Sequence changes in a minibinder designed against the nuclease SfsA

The target is the DNA/RNA nuclease SfsA from Sporomusaceae: MNSLSFFAPTKQGVFLRRPNRFVAECLLEGKTVRAHMPNPGRMRELLFPGVTMWLAEGNEAKRTTAYSVVAVERDNQPVVLETLASNRIARELLTRRAVPGWEDWQVAAAEVKEGAHRFDFLLENSKGETMLLEVKSCTLFGETGAMFPDAVTARGSSHVRTLTELAQNGRRCGVLFIVHAAQTQWFLPEYHTDPVFAAALAAARPYVDIRAMSISWKPGFILDAAKKLDIPWNVYEQEGADGGVYMAFLEVIADCRLQIGSLGEREFRAGHYVYVGSAARGLEARVARHGRLRKKMHWHFDYLRQAALWKGALPIRTQERLECSLAKAVRELAAGEIAGFGASDCHCGSHLFYFAQEPQKQKSFQAMFQRFRIDRLQRILKK

The starting binder has 63 residues: MTKEEKEEKKDVKKVKKLLLENLDLSEEEALEIAKEAYEAMKEFGDTPKEFFKKLYKMIRGVQ

The predicted pose of the binder on its target:
């Protein structure tokens, strides 16, 4: 039985801000310290000022004393952010025979080259058969489900296609997702933001052995338990098509008054605006169109877009009619709204909402977004 | 341009290329992140060789 800690001893600090992707500033023992962030992901759902971080002290031989981030707290548990930890976790799970269906597979080699490609592990079973294994770290999760990736991953999509090709040519290949949230029960590819990755993973199913495992920690980062997650592909097949609802983000730099088509003149305070819309099909194209300045004017949004900075969009793919539900949820978080904007077909007062601070950086906004992208699906899964 | 500035620019270009090859980023995004990574390398005392190894592994872990 292996009960060793996966990391050097840590101290708990308070996250303050992220000056760049590779640095976290934290309050530790009354002092502001800077720690290396060993994860280049955006992690918008995890990194809020005030959250607890576990920090390991760096090498004292270096010119400066430095810390490294090991984990961030969410839902009363550590979420390990150091991306290479997932490879170590996967090796330990295999050693313990803790991956259901892979009990007879053991790590024979690491960092394996096959042609022009490098894989995390080569596994071997008692029959002398081998399998190439890739391990992925997953930190995007809701109440019961997890999704990967947390941002578009064209290289990850390409890698999955390569594994599929190798498997079609007779090579055994596997992908293991390590989900850093003990409470999760299911896993799906993140088809809202990265439909290309989702399609690639779905296409790999007949050829590549795909597993997802959630893990839990005892104090001191001692690996506790692991659980196989269901991958409900039927939900992806139902929900992943190019239709649904979206939030589009604009920033107005200075107070202004604008003529909004037939809606009339409206006043806009400087700040952030969230527009809620839907497209039964062509969701990707609709979102792309909203970002363009040069276009034929059709929606109230088009008039505001001419006077505001485009700050992106967040699609939510679904067959459900969620536009008014999403608008209501955004309204509950907003500081104001623009009366009648985008609301001709419903009893909502508006589909355009004002925020004094960037909404995507707010914990409550991310929790609401998680409810629509992830948590909603658990009702479908219980059927 | 000083020797130090020329080496920094060369190293940042290498990081940018690594990011573009491995992440779905625009040229502008990759350059911004490359500059951030280089500054972090200096702050935490890595050599460029150690840094490129760590960065590659880090990126592979989230793909």

The site runs from a target loop bearing Arg21 and Phe22, past Arg34, His36 and Pro40, to a polar region around Glu134, Lys136 and Ser137. The binder meets it mainly through its second and third helices. All structures and outcomes here are computed predictions, and none has been measured. Each mutant is compared with the parent sequence, meaning the best design up to that point, and changes are always in the binder.

The first mutant combines Glu36→Tyr and Ala37→Met in helix 2. In the parent, Glu36 rests against target Asn20 and hydrogen-bonds to the backbone of Arg21, while Ala37 touches target Phe22. The mutant is a poorer predicted binder and cannot be placed reliably on the target. Two bulkier side chains may crowd this loop.

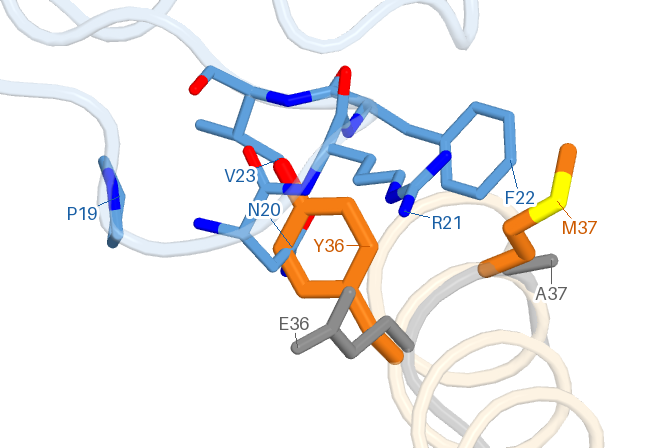
Glu36→Tyr and Ala37→Met are overlaid on the parent pose near target Asn20, Arg21 and Phe22, with old side chains gray, new ones orange and target residues blue. Here and below, any dashes link polar atoms that lie close in one sampled model; a bond that most other predictions lack is treated as absent in the text.

Leu23→Ile, Leu55→Gly and Arg60→Leu come next. Leu23 has no stable target contact, and Leu55 lies against target Phe22. Arg60 forms a salt bridge with target Glu134 and a hydrogen bond to the backbone of Arg118. Predicted affinity is much lower, and no dependable pose emerges. Glycine removes a hydrophobic side chain and tends to destabilize helices, while leucine cannot pair with an acid, so either could be responsible.

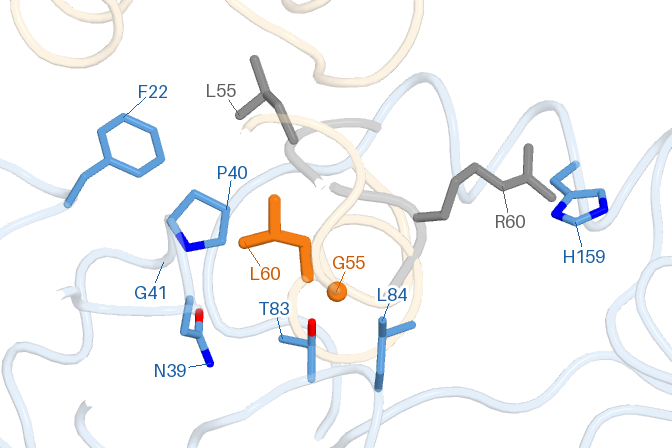
Arg60→Leu and Leu55→Gly are overlaid on the parent pose, with target Phe22, Pro40, Thr83 and Leu84.

Another mutant carries Ala40→Leu, Phe44→Tyr and Arg60→Asn. Ala40 only grazes target Phe22 and Val23, Phe44 sits against target Val23, Ala35 and His36, and Arg60 pairs with target Glu134. The combination is expected to hurt severely. Its placement is uncertain, but added bulk on helix 2 and the loss of charge at position 60 are both plausible causes.

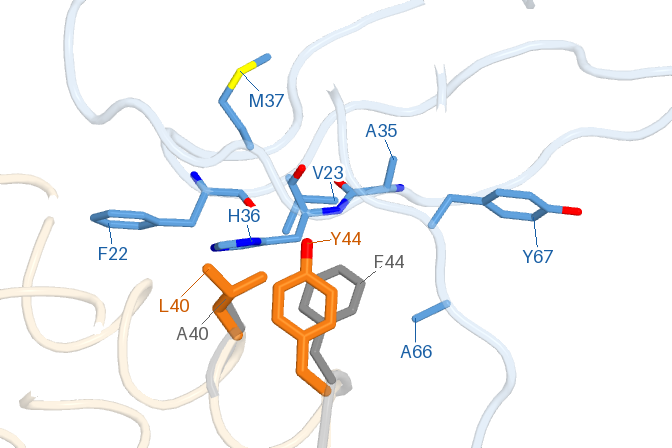
Phe44→Tyr and Ala40→Leu are overlaid on the parent pose beside target Phe22, Val23, Ala35 and His36.

Phe44→Tyr, at the same contact with target Val23, Ala35 and His36, is then paired with Leu20→Phe, at a helix 1 position with no lasting target contact. This mutant is far inferior by the score and also lacks a reliable pose. The tyrosine hydroxyl may fit poorly, although the larger ring at position 20 could instead disturb the binder's fold.

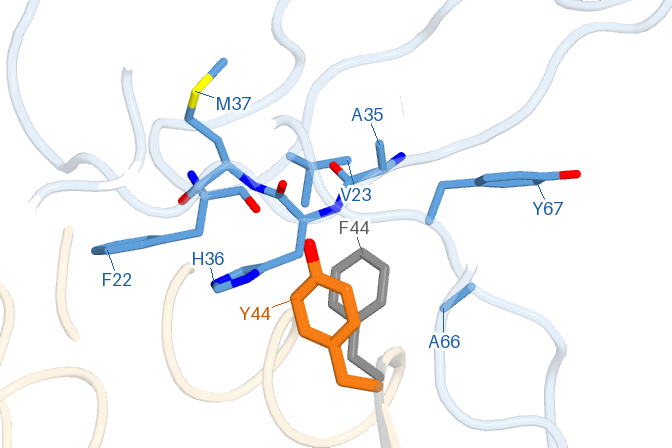
Phe44→Tyr is overlaid on the parent pose near target Val23, Ala35 and His36.

Glu36→Lys and Glu43→Arg reverse two charges on helix 2. Glu36 lies along target Asn20 and Arg21, and Glu43 forms a salt bridge with target Arg34. The result is a much poorer predicted binder, with no settled position on the target. Both new side chains would bring positive charge toward target arginines, making repulsion a likely explanation.

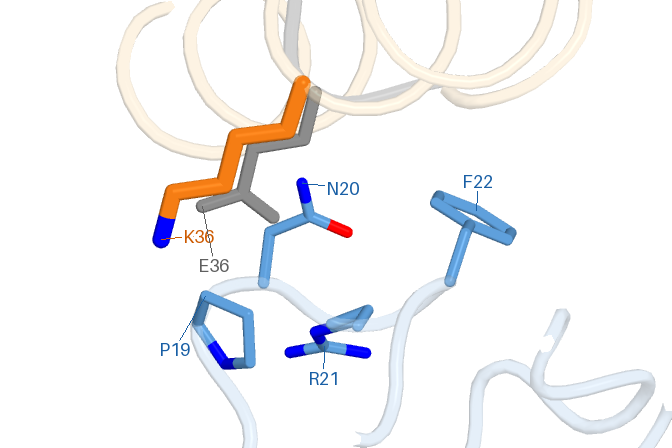
Glu36→Lys is overlaid on the parent pose next to target Asn20, Arg21 and Phe22.

Met58→Leu, Arg60→Asp and Gly61→Gln alter helix 3. Met58 covers target Phe22, Pro38 and Pro40, Arg60 engages target Glu134 and Arg118, and Gly61 makes a backbone hydrogen bond with target Ser137. Predicted affinity is lower. Leu58 retains only target Pro38, Asp60 and Gln61 merely brush the surface, and binder Leu55 loses target Phe22. Reduced packing and an acid placed near target Glu134 probably both contribute.

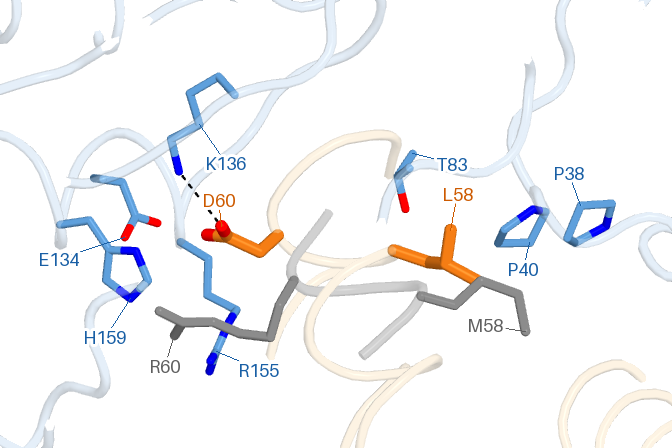
Met58→Leu and Arg60→Asp are shown with target Pro38, Pro40, Glu134, Lys136 and Arg155.

The next mutant has Glu43→Asp, Lys54→Arg and Met58→Tyr. Glu43 pairs with target Arg34, Lys54 has no regular partner on the target, and Met58 lies over target Phe22, Pro38 and Pro40. These changes are expected to help, and the mutant becomes the parent sequence. Asp43 keeps the salt bridge, adds backbone and side-chain hydrogen bonds with target Thr64, and touches Thr65. Tyr58 keeps the methionine's contacts and also packs against and hydrogen-bonds to target His36. Arg54 only skims target Glu60, while binder Glu32 gains a salt bridge to target Arg21. The shorter acid may let helix 2 approach the Thr64 loop, and tyrosine seems suited to a hydrophobic patch with a polar edge, but their contributions cannot be separated.

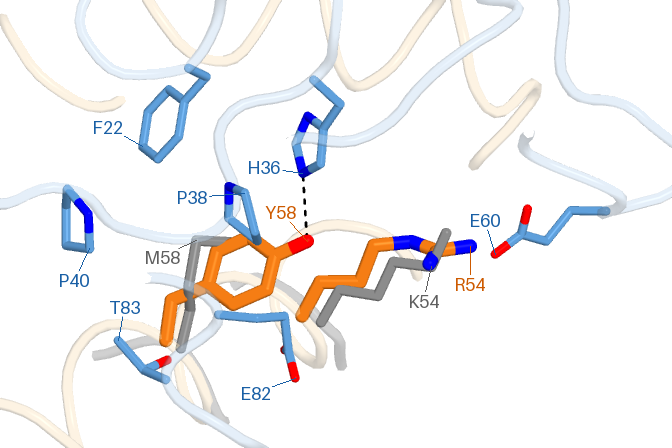
Met58→Tyr and Lys54→Arg are shown with target Phe22, His36, Pro38, Pro40 and Glu60.

Glu7→Lys and Asp43→Glu are applied to this parent. Glu7 has no steady target contact, whereas Asp43 holds target Arg34, Thr64 and Thr65. The mutant is inferior by the score. The binder shifts, and Glu43 keeps Arg34 but loses both threonines. The hydrogen bond from binder Tyr58 to target His36 also disappears. Since Lys7 makes no stable contact either, the longer acid is the likelier cause, suggesting that length matters here as well as charge.

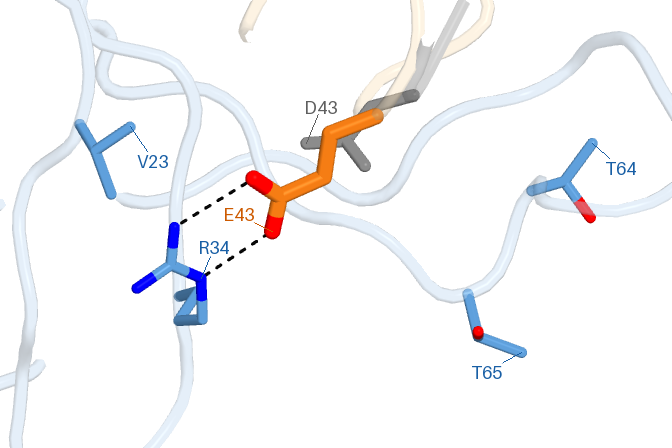
Asp43→Glu is shown with target Val23, Arg34, Thr64 and Thr65.

Glu36→Ala, Glu39→Gln and Leu55→Val follow. In the current parent, Glu36 packs along target Asn20 to Phe22 and pairs with Arg21, Glu39 pairs with target Arg34, and Leu55 touches target Phe22. Predicted affinity is far lower. Ala36 reaches only target Asn20, Gln39 and Val55 lose their partners, and the pose moves, breaking backbone hydrogen bonds between binder Asp43 and target Thr64. Losing acids opposite both arginines, along with some packing, probably loosens this end of the interface.

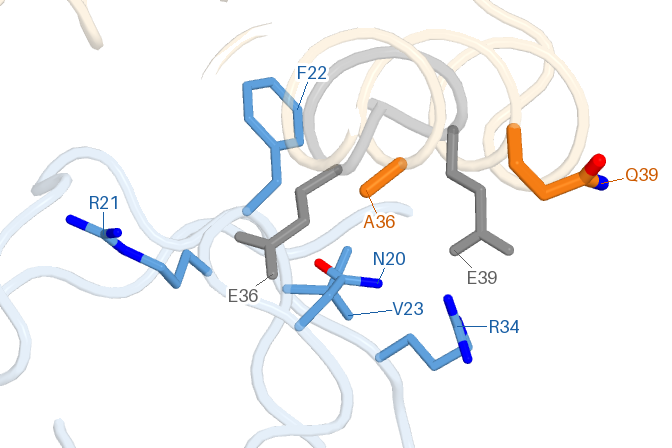
Glu36→Ala and Glu39→Gln are shown with target Asn20, Arg21, Phe22 and Arg34.

Arg60→Lys and Gly61→Met change the end of helix 3. Arg60 now forms salt bridges with target Glu111, Asp120 and Glu134, but also lies close to the like-charged target Arg155. Gly61 offers just its backbone bond to target Ser137. The mutant is a better predicted binder and is carried forward as the parent. Lys60 keeps Asp120 and Glu134, makes a backbone hydrogen bond to target Lys136, and no longer crowds Arg155. Met61 preserves the Ser137 bond and packs against target Thr83, Ser86, Asn87 and Val135 to Ser137. Binder Lys57 picks up target Glu111. Methionine appears to fill space that glycine leaves empty, and lysine may ease repulsion, though neither is tested alone. Glutamine at position 61 packed little, perhaps because of its polar tip or the changes accompanying it.

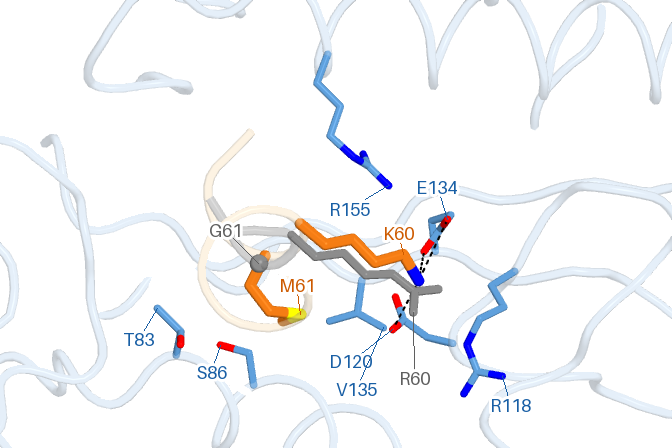
Arg60→Lys and Gly61→Met are shown with target Thr83, Ser86, Asp120, Glu134, Val135 and Arg155.

Thr2→Ser, Glu28→Ser and Glu50→Gln affect residues with no persistent target contact in this parent. Predicted affinity is essentially unchanged, and the parent is kept. The new residues make no stable contacts either, consistent with positions that tolerate mild polar changes.

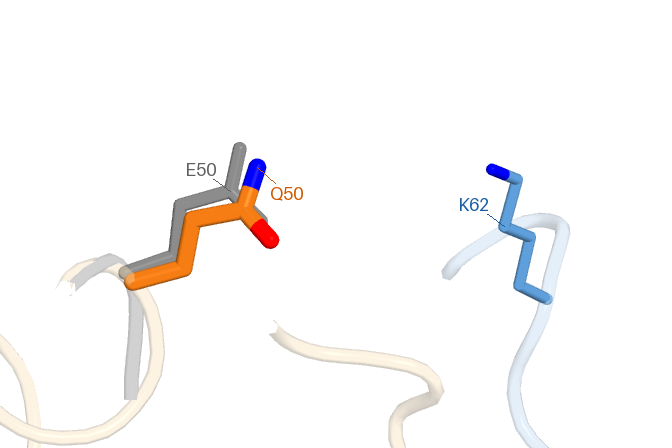
Glu50→Gln is shown with target Lys62.

Asp11→Tyr in helix 1 and Thr47→Asn in the loop before helix 3 likewise replace residues without steady target contacts. They are expected to hurt greatly. Neither new residue engages the target, yet binder Tyr58, Lys60 and Met61 lose target Phe22, Asp120 and Ser86, respectively. The contacts do not explain how this happens. An effect on the binder's own structure is possible, since a threonine just before a helix often caps it.

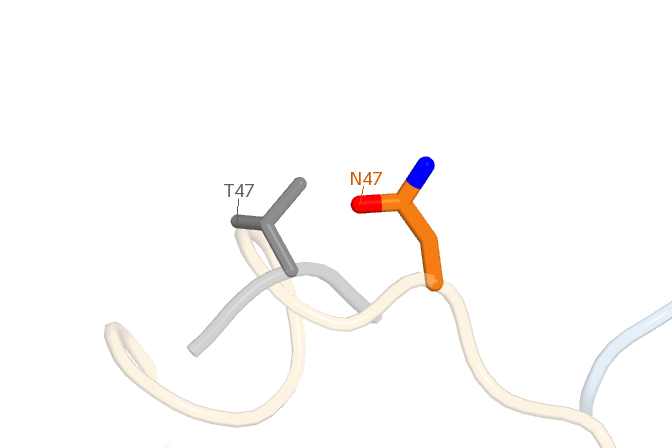
Thr47→Asn is shown with the parent overlaid on the mutant's pose and no target residue near enough to draw.

Ala37→Phe and Val62→Met enlarge side chains that touch target Phe22 and Pro40, respectively. The mutant is a poorer predicted binder. Each new residue keeps the same partner, but the binder shifts, separating its Leu55 from target Phe22 and its Glu39 from target Arg34. The extra bulk seems to displace the binder, which would also fit the earlier result with methionine at position 37.

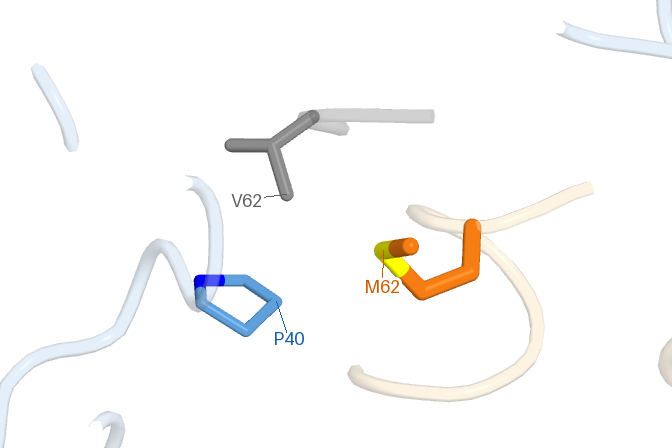
Val62→Met is shown beside target Pro40, with the parent overlaid on the mutant's pose.

Leu31→Lys is combined with Glu50→Gln, and neither original residue has a regular target contact. By the score, this mutant is far inferior. The new residues also stay clear of the target, so the contacts offer no explanation. Because Glu50→Gln was tolerated earlier, suspicion falls on Lys31, which may put a charge where leucine helps hold the binder's helices together.

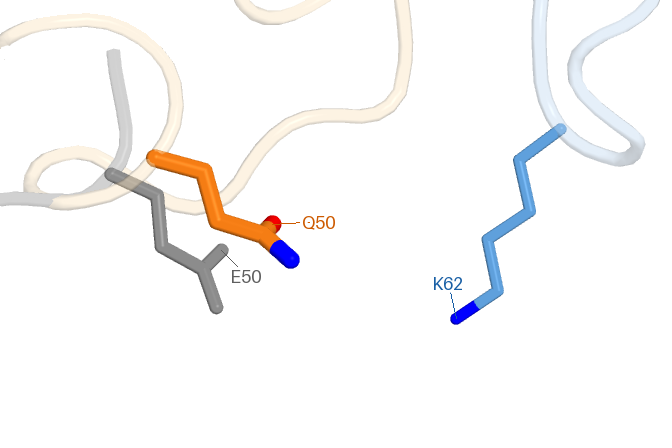
Glu50→Gln is drawn next to target Lys62.

The best design overall carries Glu43→Asp, Lys54→Arg, Met58→Tyr, Arg60→Lys and Gly61→Met. It is a far better predicted binder than the starting sequence, and its interface is modelled with confidence.

Its sequence is: MTKEEKEEKKDVKKVKKLLLENLDLSEEEALEIAKEAYEAMKDFGDTPKEFFKRLYKYIKMVQ

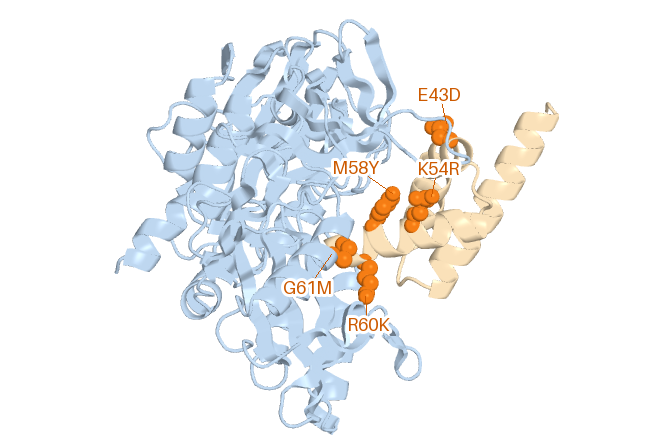
The final complex is shown with the target pale blue, the binder pale orange and the side chains that differ from the start as orange spheres.

For this target, the predictions favor an acidic face on binder helix 2, with Glu32 and Glu36 opposite target Arg21, and Glu39 and Asp43 opposite target Arg34. The short acid at position 43 also engages the target's Thr64 loop. Target Phe22 is best covered by binder Ile33, a small Ala37 and Leu55, with binder Phe44 nearby against target His36. On helix 3, the predictions favor tyrosine at 58 for the target's His36, Pro38 and Pro40 patch, lysine at 60 for target Asp120 and Glu134, methionine at 61 beside target Thr83 and Val135, and a compact valine at 62 against target Pro40.

They disfavor removing or reversing the helix 2 charges, adding bulk at binder positions 37, 40, 44 or 62, shrinking Leu55, and placing a neutral or acidic residue at 60. These preferences are inferred from changes made in combination. Binder positions away from the target, such as Leu31, also call for care, since changes there can accompany large losses in predicted affinity.